The target was an HPr domain-containing protein from Candidatus Omnitrophota.

Target sequence: MSKKVIVEVVIKNPQGLHARPAAMFVQIASKYNSNIALQKGEERVNGKSIMGILTLGIEQNAKVVLEADGDDAAEVVTELTQLLTKESME

Starting nanobody, numbered sequentially rather than by an antibody scheme: EVQLVESGGGLVQPGGSLRLSCAASGFPIDDYSMSWVRQAPGKGLEWIGRIDLSGDTDYNPSLKSLVTISRDNSKNTLYLQMNSLRAEDTATYYCARILAYIVDEGKFEYDYWGQGTTVTVSS

In silico complex, binder last:
Amino acid sequence: MSKKVIVEVVIKNPQGLHARPAAMFVQIASKYNSNIALQKGEERVNGKSIMGILTLGIEQNAKVVLEADGDDAAEVVTELTQLLTKESME
Amino acid sequence: EVQLVESGGGLVQPGGSLRLSCAASGFPIDDYSMSWVRQAPGKGLEWIGRIDLSGDTDYNPSLKSLVTISRDNSKNTLYLQMNSLRAEDTATYYCARILAYIVDEGKFEYDYWGQGTTVTVSS
């Protein structure tokens, strides 16, 4: 059954969502069927779009909203939240 | 490890006021949205309100005039101020860390709960 899940997250990754963390985010997001959005302030982008994420310009300690809508929404949110809240580069 | 510890409960007379505290450890209190939830004897859980990452609050409409949620980031502590207490406010009060909002169910999902602090409103 399709689910819409919203998570408020503080970015802990030292690089924010630039370069490698942004690529990892999209790689994870693309494994799932859910529609994914990432929002910073008033700006909302497709979470499966590398250009979308880079456009947000997310730095460490930014407050963002992660939204997933689909059968696997809970699963993708869990994995993406783990990436976003990691304090080390991986 | 994450811990939430409520305090400040006790016996209070009708019309009185109480301030409950929720001391958080293992995470900064302003990195997550937090809720206060209560359970009266023999009843289900009742959501009181929440405070988001920015410090904005949202309350159960039936309780909005009686409660105020705040936090002190320097003490890593969440507060619930309750006024004009009535016998029906007798309950165990919990703070809980919000993991997600489940839109289809219209409710929050929590990953950590405190042990609760009991408030008894009695003459």

All structures and binding outcomes described here were computed, not measured.

The first variant changed binder aspartate 31 to leucine in CDR1 and serine 54 to alanine in CDR2, and was predicted to bind far worse than the starting design. Asp31 had formed a salt bridge with target Lys12 and rested against Val10, while Ser54 had only grazed target Lys63. The altered nanobody could not be placed reliably, so its new contacts were unknown.

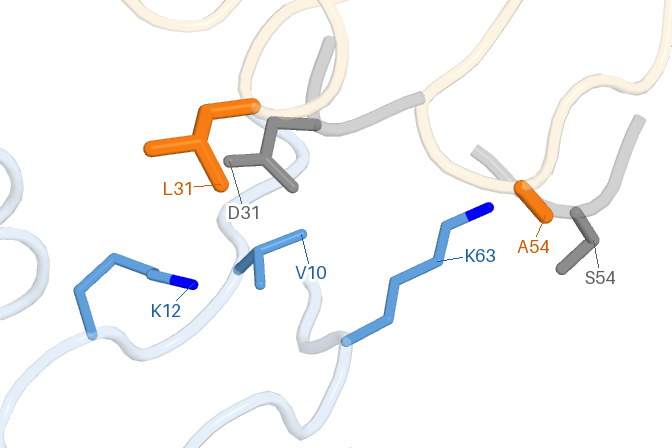
Aspartate 31 to leucine and serine 54 to alanine, with old side chains gray, new ones orange, and target Val10, Lys12 and Lys63 blue. The close-ups each come from a single predicted structure, whose polar contacts are dashed; the text follows the consensus of the predictions, so the two can differ.

Changing aspartate 31 to serine alone also sent computed binding far down, again without a dependable placement. Neither leucine nor the small, polar serine can supply a negative charge, which suggested that the pairing with target Lys12 was what mattered.

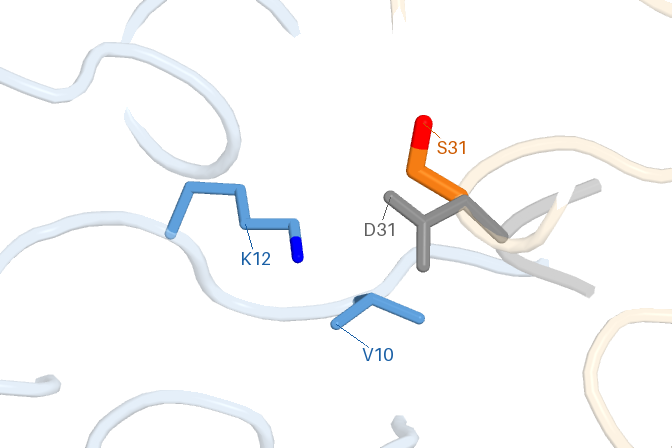
Aspartate 31 to serine, with target Val10 and Lys12.

In CDR3, leucine 99 to arginine with valine 103 to isoleucine gave a poorer predicted binder. Arg99 traded a faint contact with target Val7 for a hydrogen bond to Thr78. Ile103 kept valine's backbone hydrogen bond with target Lys4 and its packing against Lys4 and Ile6. These contacts did not explain the decline.

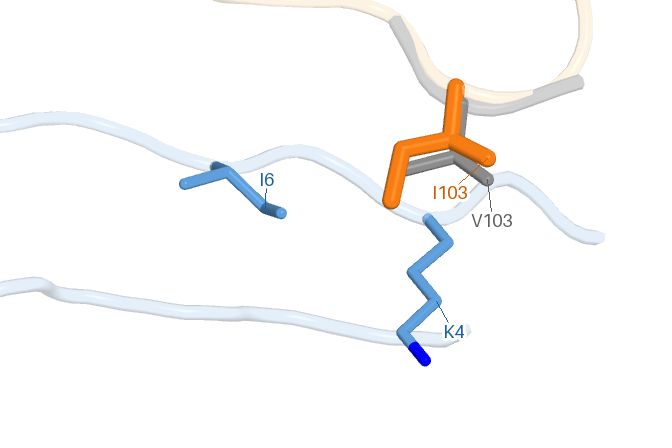
Valine 103 to isoleucine, with target Lys4 and Ile6.

Two other CDR3 replacements, tyrosine 101 to methionine and isoleucine 102 to aspartate, were together expected to reduce affinity greatly. Tyr101 had lain against target Ile6, their backbones hydrogen-bonded, and Ile102 had covered target Val5. No trustworthy complex emerged. Putting a charge against a hydrophobic valine was a plausible cost, although the two replacements were not separated.

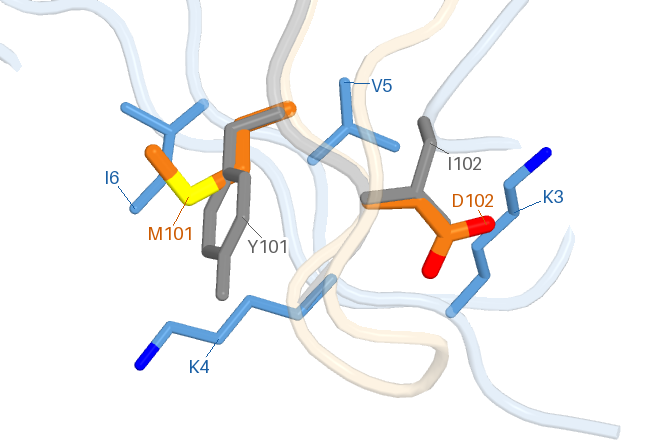
Tyrosine 101 to methionine and isoleucine 102 to aspartate, with target Lys3 through Ile6.

Further along CDR3, aspartate 104 to serine was predicted to impair binding. Asp104 had hydrogen-bonded to the backbone of target Lys4, whereas serine merely brushed Lys3 and Lys4. Its shorter side chain probably could not reach far enough to keep that bond.

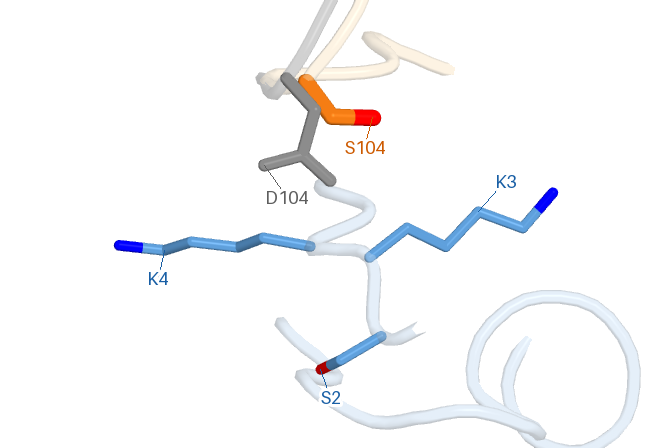
Aspartate 104 to serine, with target Ser2, Lys3 and Lys4.

With arginine 50 to tyrosine and aspartate 52 to histidine in CDR2, computed binding went down. Target Glu8 had formed a salt bridge with Arg50 while sitting close to the like charge of Asp52. Losing the bridge may have outweighed any relief from repulsion, but the variant's position on the target was too uncertain to tell.

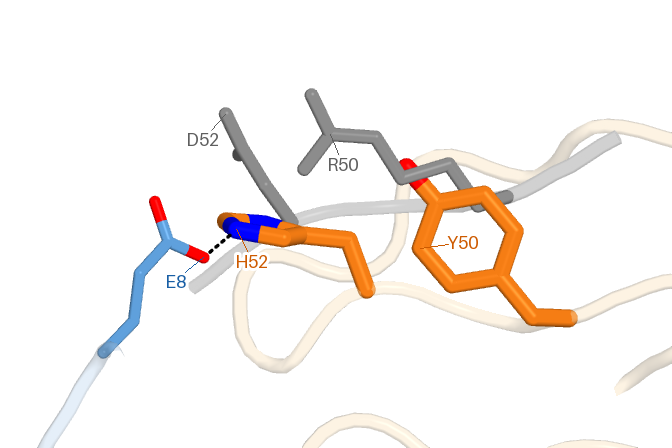
Arginine 50 to tyrosine and aspartate 52 to histidine, with target Glu8.

Leucine 99 to phenylalanine made a better predicted binder, which replaced the starting design as the current lead. Leucine had scarcely reached target Val7, but the larger ring settled against Thr81 on a target helix. This packing apparently outweighed losses in CDR2, where Arg50 gave up its bridge to target Glu8 and Leu53 its backbone hydrogen bond to target Lys63. Binder Asp52 also no longer sat close to Glu8, which may have helped.

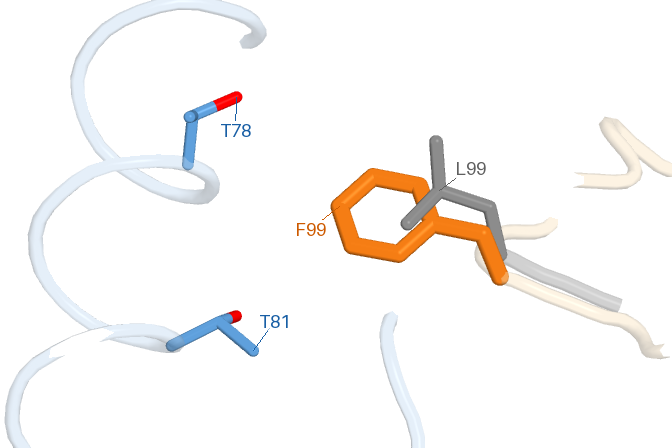
Leucine 99 to phenylalanine, with target Thr78 and Thr81.

On this new background, serine 33 to arginine in CDR1 was predicted to impair binding severely. Serine's hydrogen bond to target Glu8 became a salt bridge with added packing, so the contacts alone did not account for the result. Arginine may simply have been too bulky for the position.

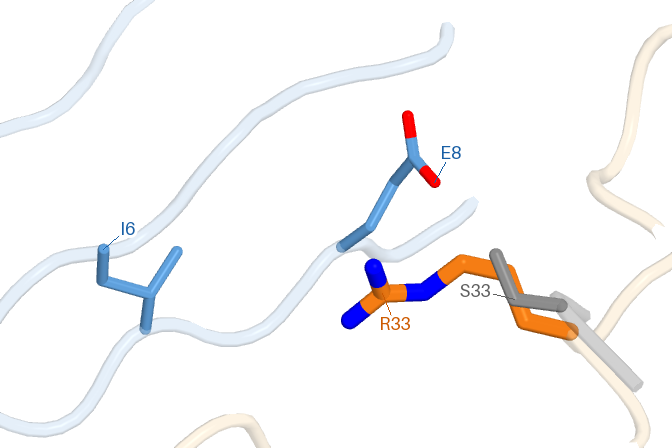
Serine 33 to arginine, with target Ile6 and Glu8.

The next variant combined leucine 53 to isoleucine, phenylalanine 99 to leucine and aspartate 104 to glutamate, and was predicted to bind worse. Ile53 added contact with target Val10 and a backbone hydrogen bond to Lys63. Glu104 kept the bond to target Lys4 but approached the negative Asp69, and binder Arg50 and Asp52 were again near target Glu8. Leu99 lost the helix contact, the likeliest cause given the earlier comparison at that position.

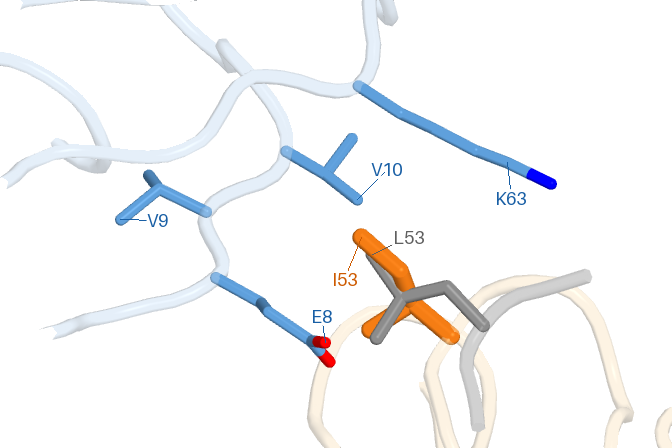
Leucine 53 to isoleucine, with target Glu8, Val9, Val10 and Lys63.

Pairing serine 33 to arginine with aspartate 104 to glutamate lowered computed binding sharply. Arg33 again bridged to target Glu8, Glu104 lay against target Lys3 and Lys4 near Asp69, and binder Leu53 regained its bond to Lys63. Since Arg33 alone had caused a large drop, it was the main suspect.

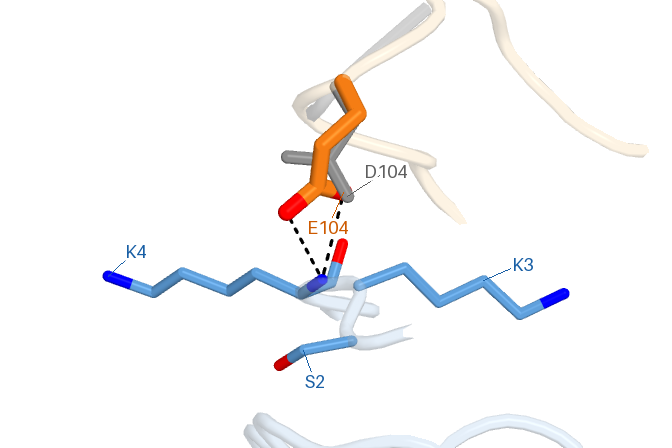
Aspartate 104 to glutamate, with target Ser2, Lys3 and Lys4.

In CDR2, leucine 53 to isoleucine with serine 54 to phenylalanine was expected to enhance affinity, and both joined Phe99 in the current lead. Leu53 had touched target Glu8 and Lys63; Ile53 made backbone hydrogen bonds to both and also reached Val10. Where Ser54 had lacked a lasting contact, Phe54 lay across target Lys63 and Val65, whose hydrocarbon portions can suit an aromatic ring. Binder Arg50 recovered its bridge to Glu8, with Asp52 again nearby. Either replacement, or both, could have supplied the gain.

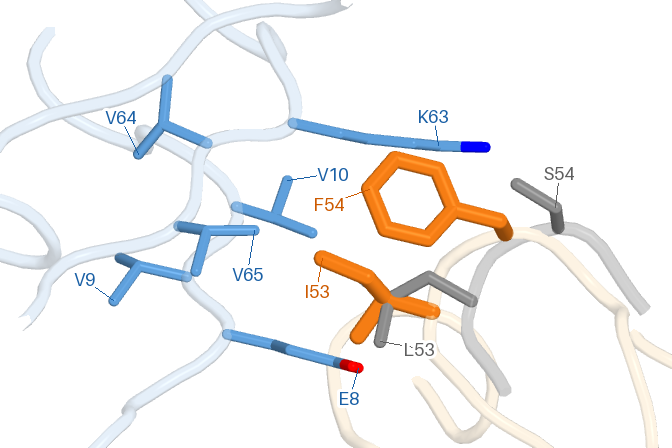
Leucine 53 to isoleucine and serine 54 to phenylalanine, with target Glu8 through Val10 and Lys63 through Val65.

Aspartate 56 to threonine, also in CDR2, left predicted binding about the same and was not kept. Neither side chain engaged the target consistently, so there was presumably little to gain or lose.

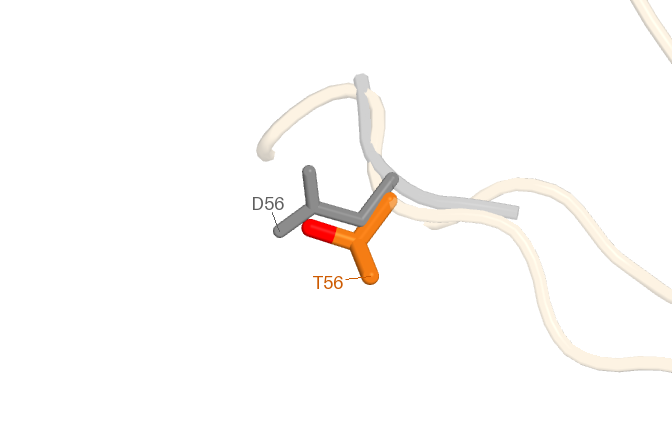
Aspartate 56 to threonine, with no target residue near enough to draw.

Aspartate 52 to serine, aspartate 104 to glutamate and phenylalanine 108 to tyrosine were together predicted to improve binding, and all three entered the current lead. Ser52 only skimmed target Glu8 but removed a negative charge beside it. Binder Phe54 gained contact with Glu8, while Ser33 lost its hydrogen bond there. Glu104 retained the bond to the target's Lys4 backbone and leaned on Lys3 and Lys4, despite nearby Asp69. Position 108 in CDR3 had no persistent contact before or after. Reduced repulsion was a reasonable explanation, though no replacement was isolated.

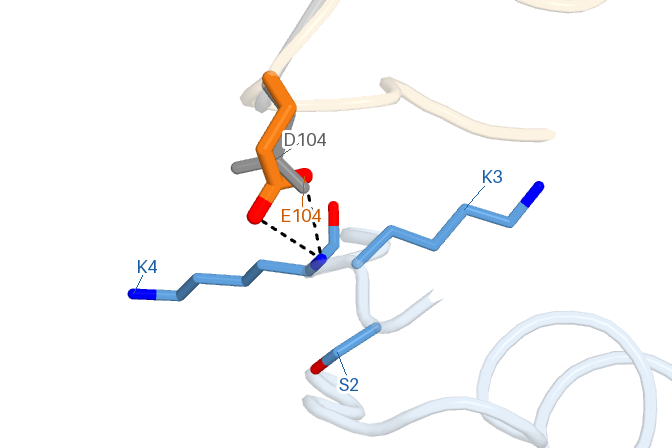
Aspartate 104 to glutamate, with target Ser2, Lys3 and Lys4.

Phenylalanine 54 to histidine yielded a poorer predicted binder. Phenylalanine had spanned target Glu8, Lys63 and Val65, whereas histidine held only Lys63. Binder Ile53 also lost contact with target Val9, although Ser33 recovered its bond to Glu8. The patch seemed to prefer the larger, less polar ring.

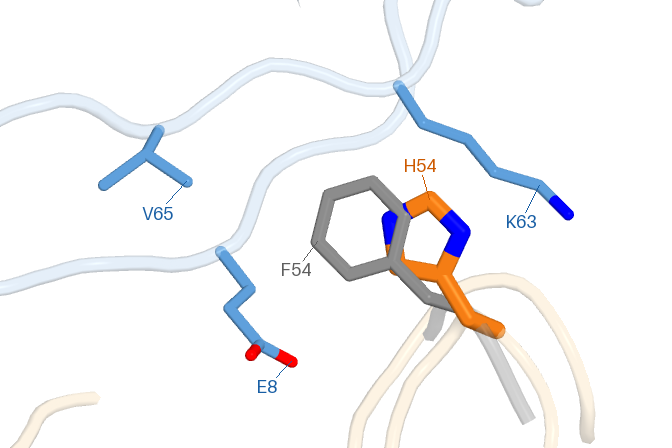
Phenylalanine 54 to histidine, with target Glu8, Lys63 and Val65.

When serine 52 to aspartate and phenylalanine 99 to leucine restored two starting residues, computed binding went down. Asp52 put a like charge back beside target Glu8, which lost its contact with binder Phe54 and regained its bond with Ser33. Phe99 had by now rested on target Val77 and Thr78, while Leu99 just grazed Val7. Both repulsion and lost helix packing may have contributed.

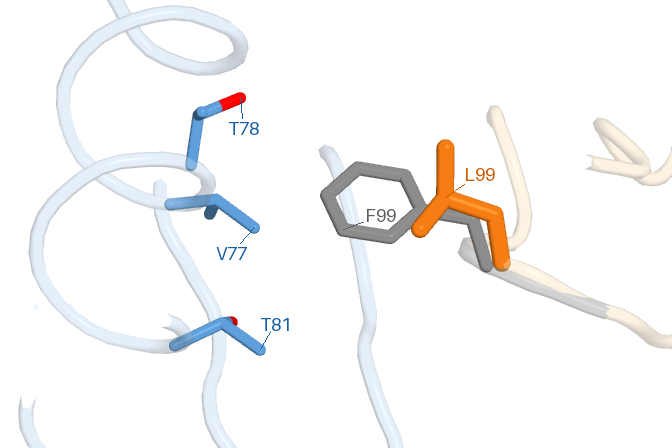
Phenylalanine 99 to leucine, with target Val77, Thr78 and Thr81.

A variant carrying tyrosine 101 to methionine, valine 103 to aspartate and glutamate 104 to glutamine was predicted to bind far worse. Met101 and Asp103 preserved the backbone bonds and packing along target Lys4 and Ile6. Gln104 added a bond to the target's Ser2 backbone and removed the charge near Asp69, while binder Asp31 lost its packing against target Lys12. Such modest differences did not explain so large a drop, though a charge against hydrophobic Ile6 or the missing tyrosine ring could have been costly.

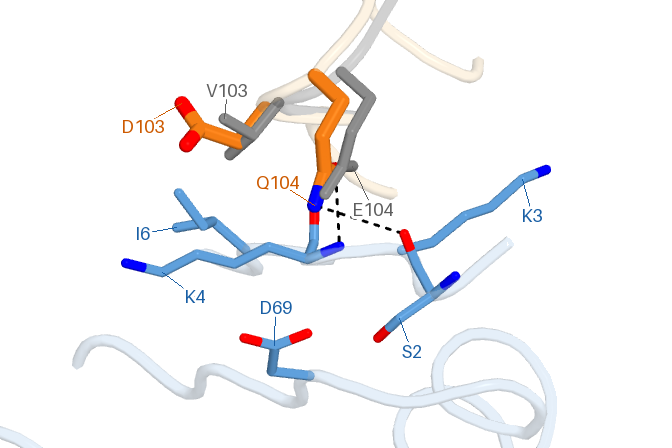
Valine 103 to aspartate and glutamate 104 to glutamine, with target Ser2, Lys3, Lys4, Ile6 and Asp69.

The best design overall therefore carried Ser52, Ile53, Phe54, Phe99, Glu104 and Tyr108. It was a far better predicted binder than the starting nanobody, with a confidently modelled interface.

Final sequence: EVQLVESGGGLVQPGGSLRLSCAASGFPIDDYSMSWVRQAPGKGLEWIGRISIFGDTDYNPSLKSLVTISRDNSKNTLYLQMNSLRAEDTATYYCARIFAYIVEEGKYEYDYWGQGTTVTVSS

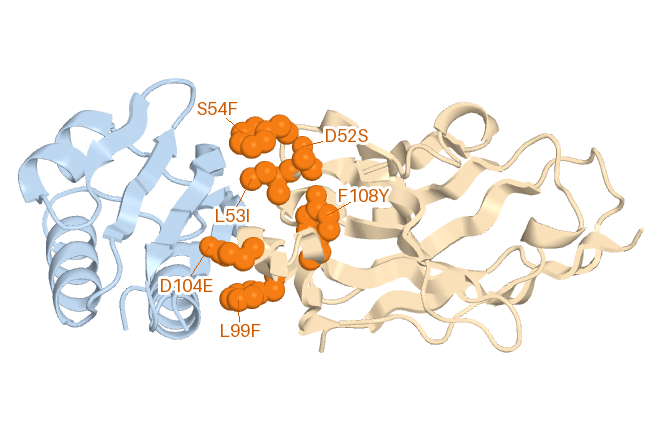
The final complex, with the target pale blue, the binder pale orange and the side chains that differ from the start as orange spheres.

Taken together, the predictions favored a binder that paired its CDR3 backbone with the target strand at Lys4 and Ile6, using Tyr101, Ile102 and Val103 to cover that strand with largely hydrophobic side chains. Position 104 suited aspartate or glutamate, either able to reach the target's Lys4 backbone. Phenylalanine was preferred at 99, against the target helix, and at 54, over target Lys63 and Val65, with a branched hydrophobic residue beside it at 53. The favored charges were complementary: Asp31 opposite target Lys12, and Arg50 opposite target Glu8, probably helped by a small neutral residue at 52.

The predictions argued against losing the charge at 31, and against arginine at 33, histidine at 54 or serine at 104. Acidic residues at 102 or 103 also looked unfavorable, although that evidence came only from combined replacements.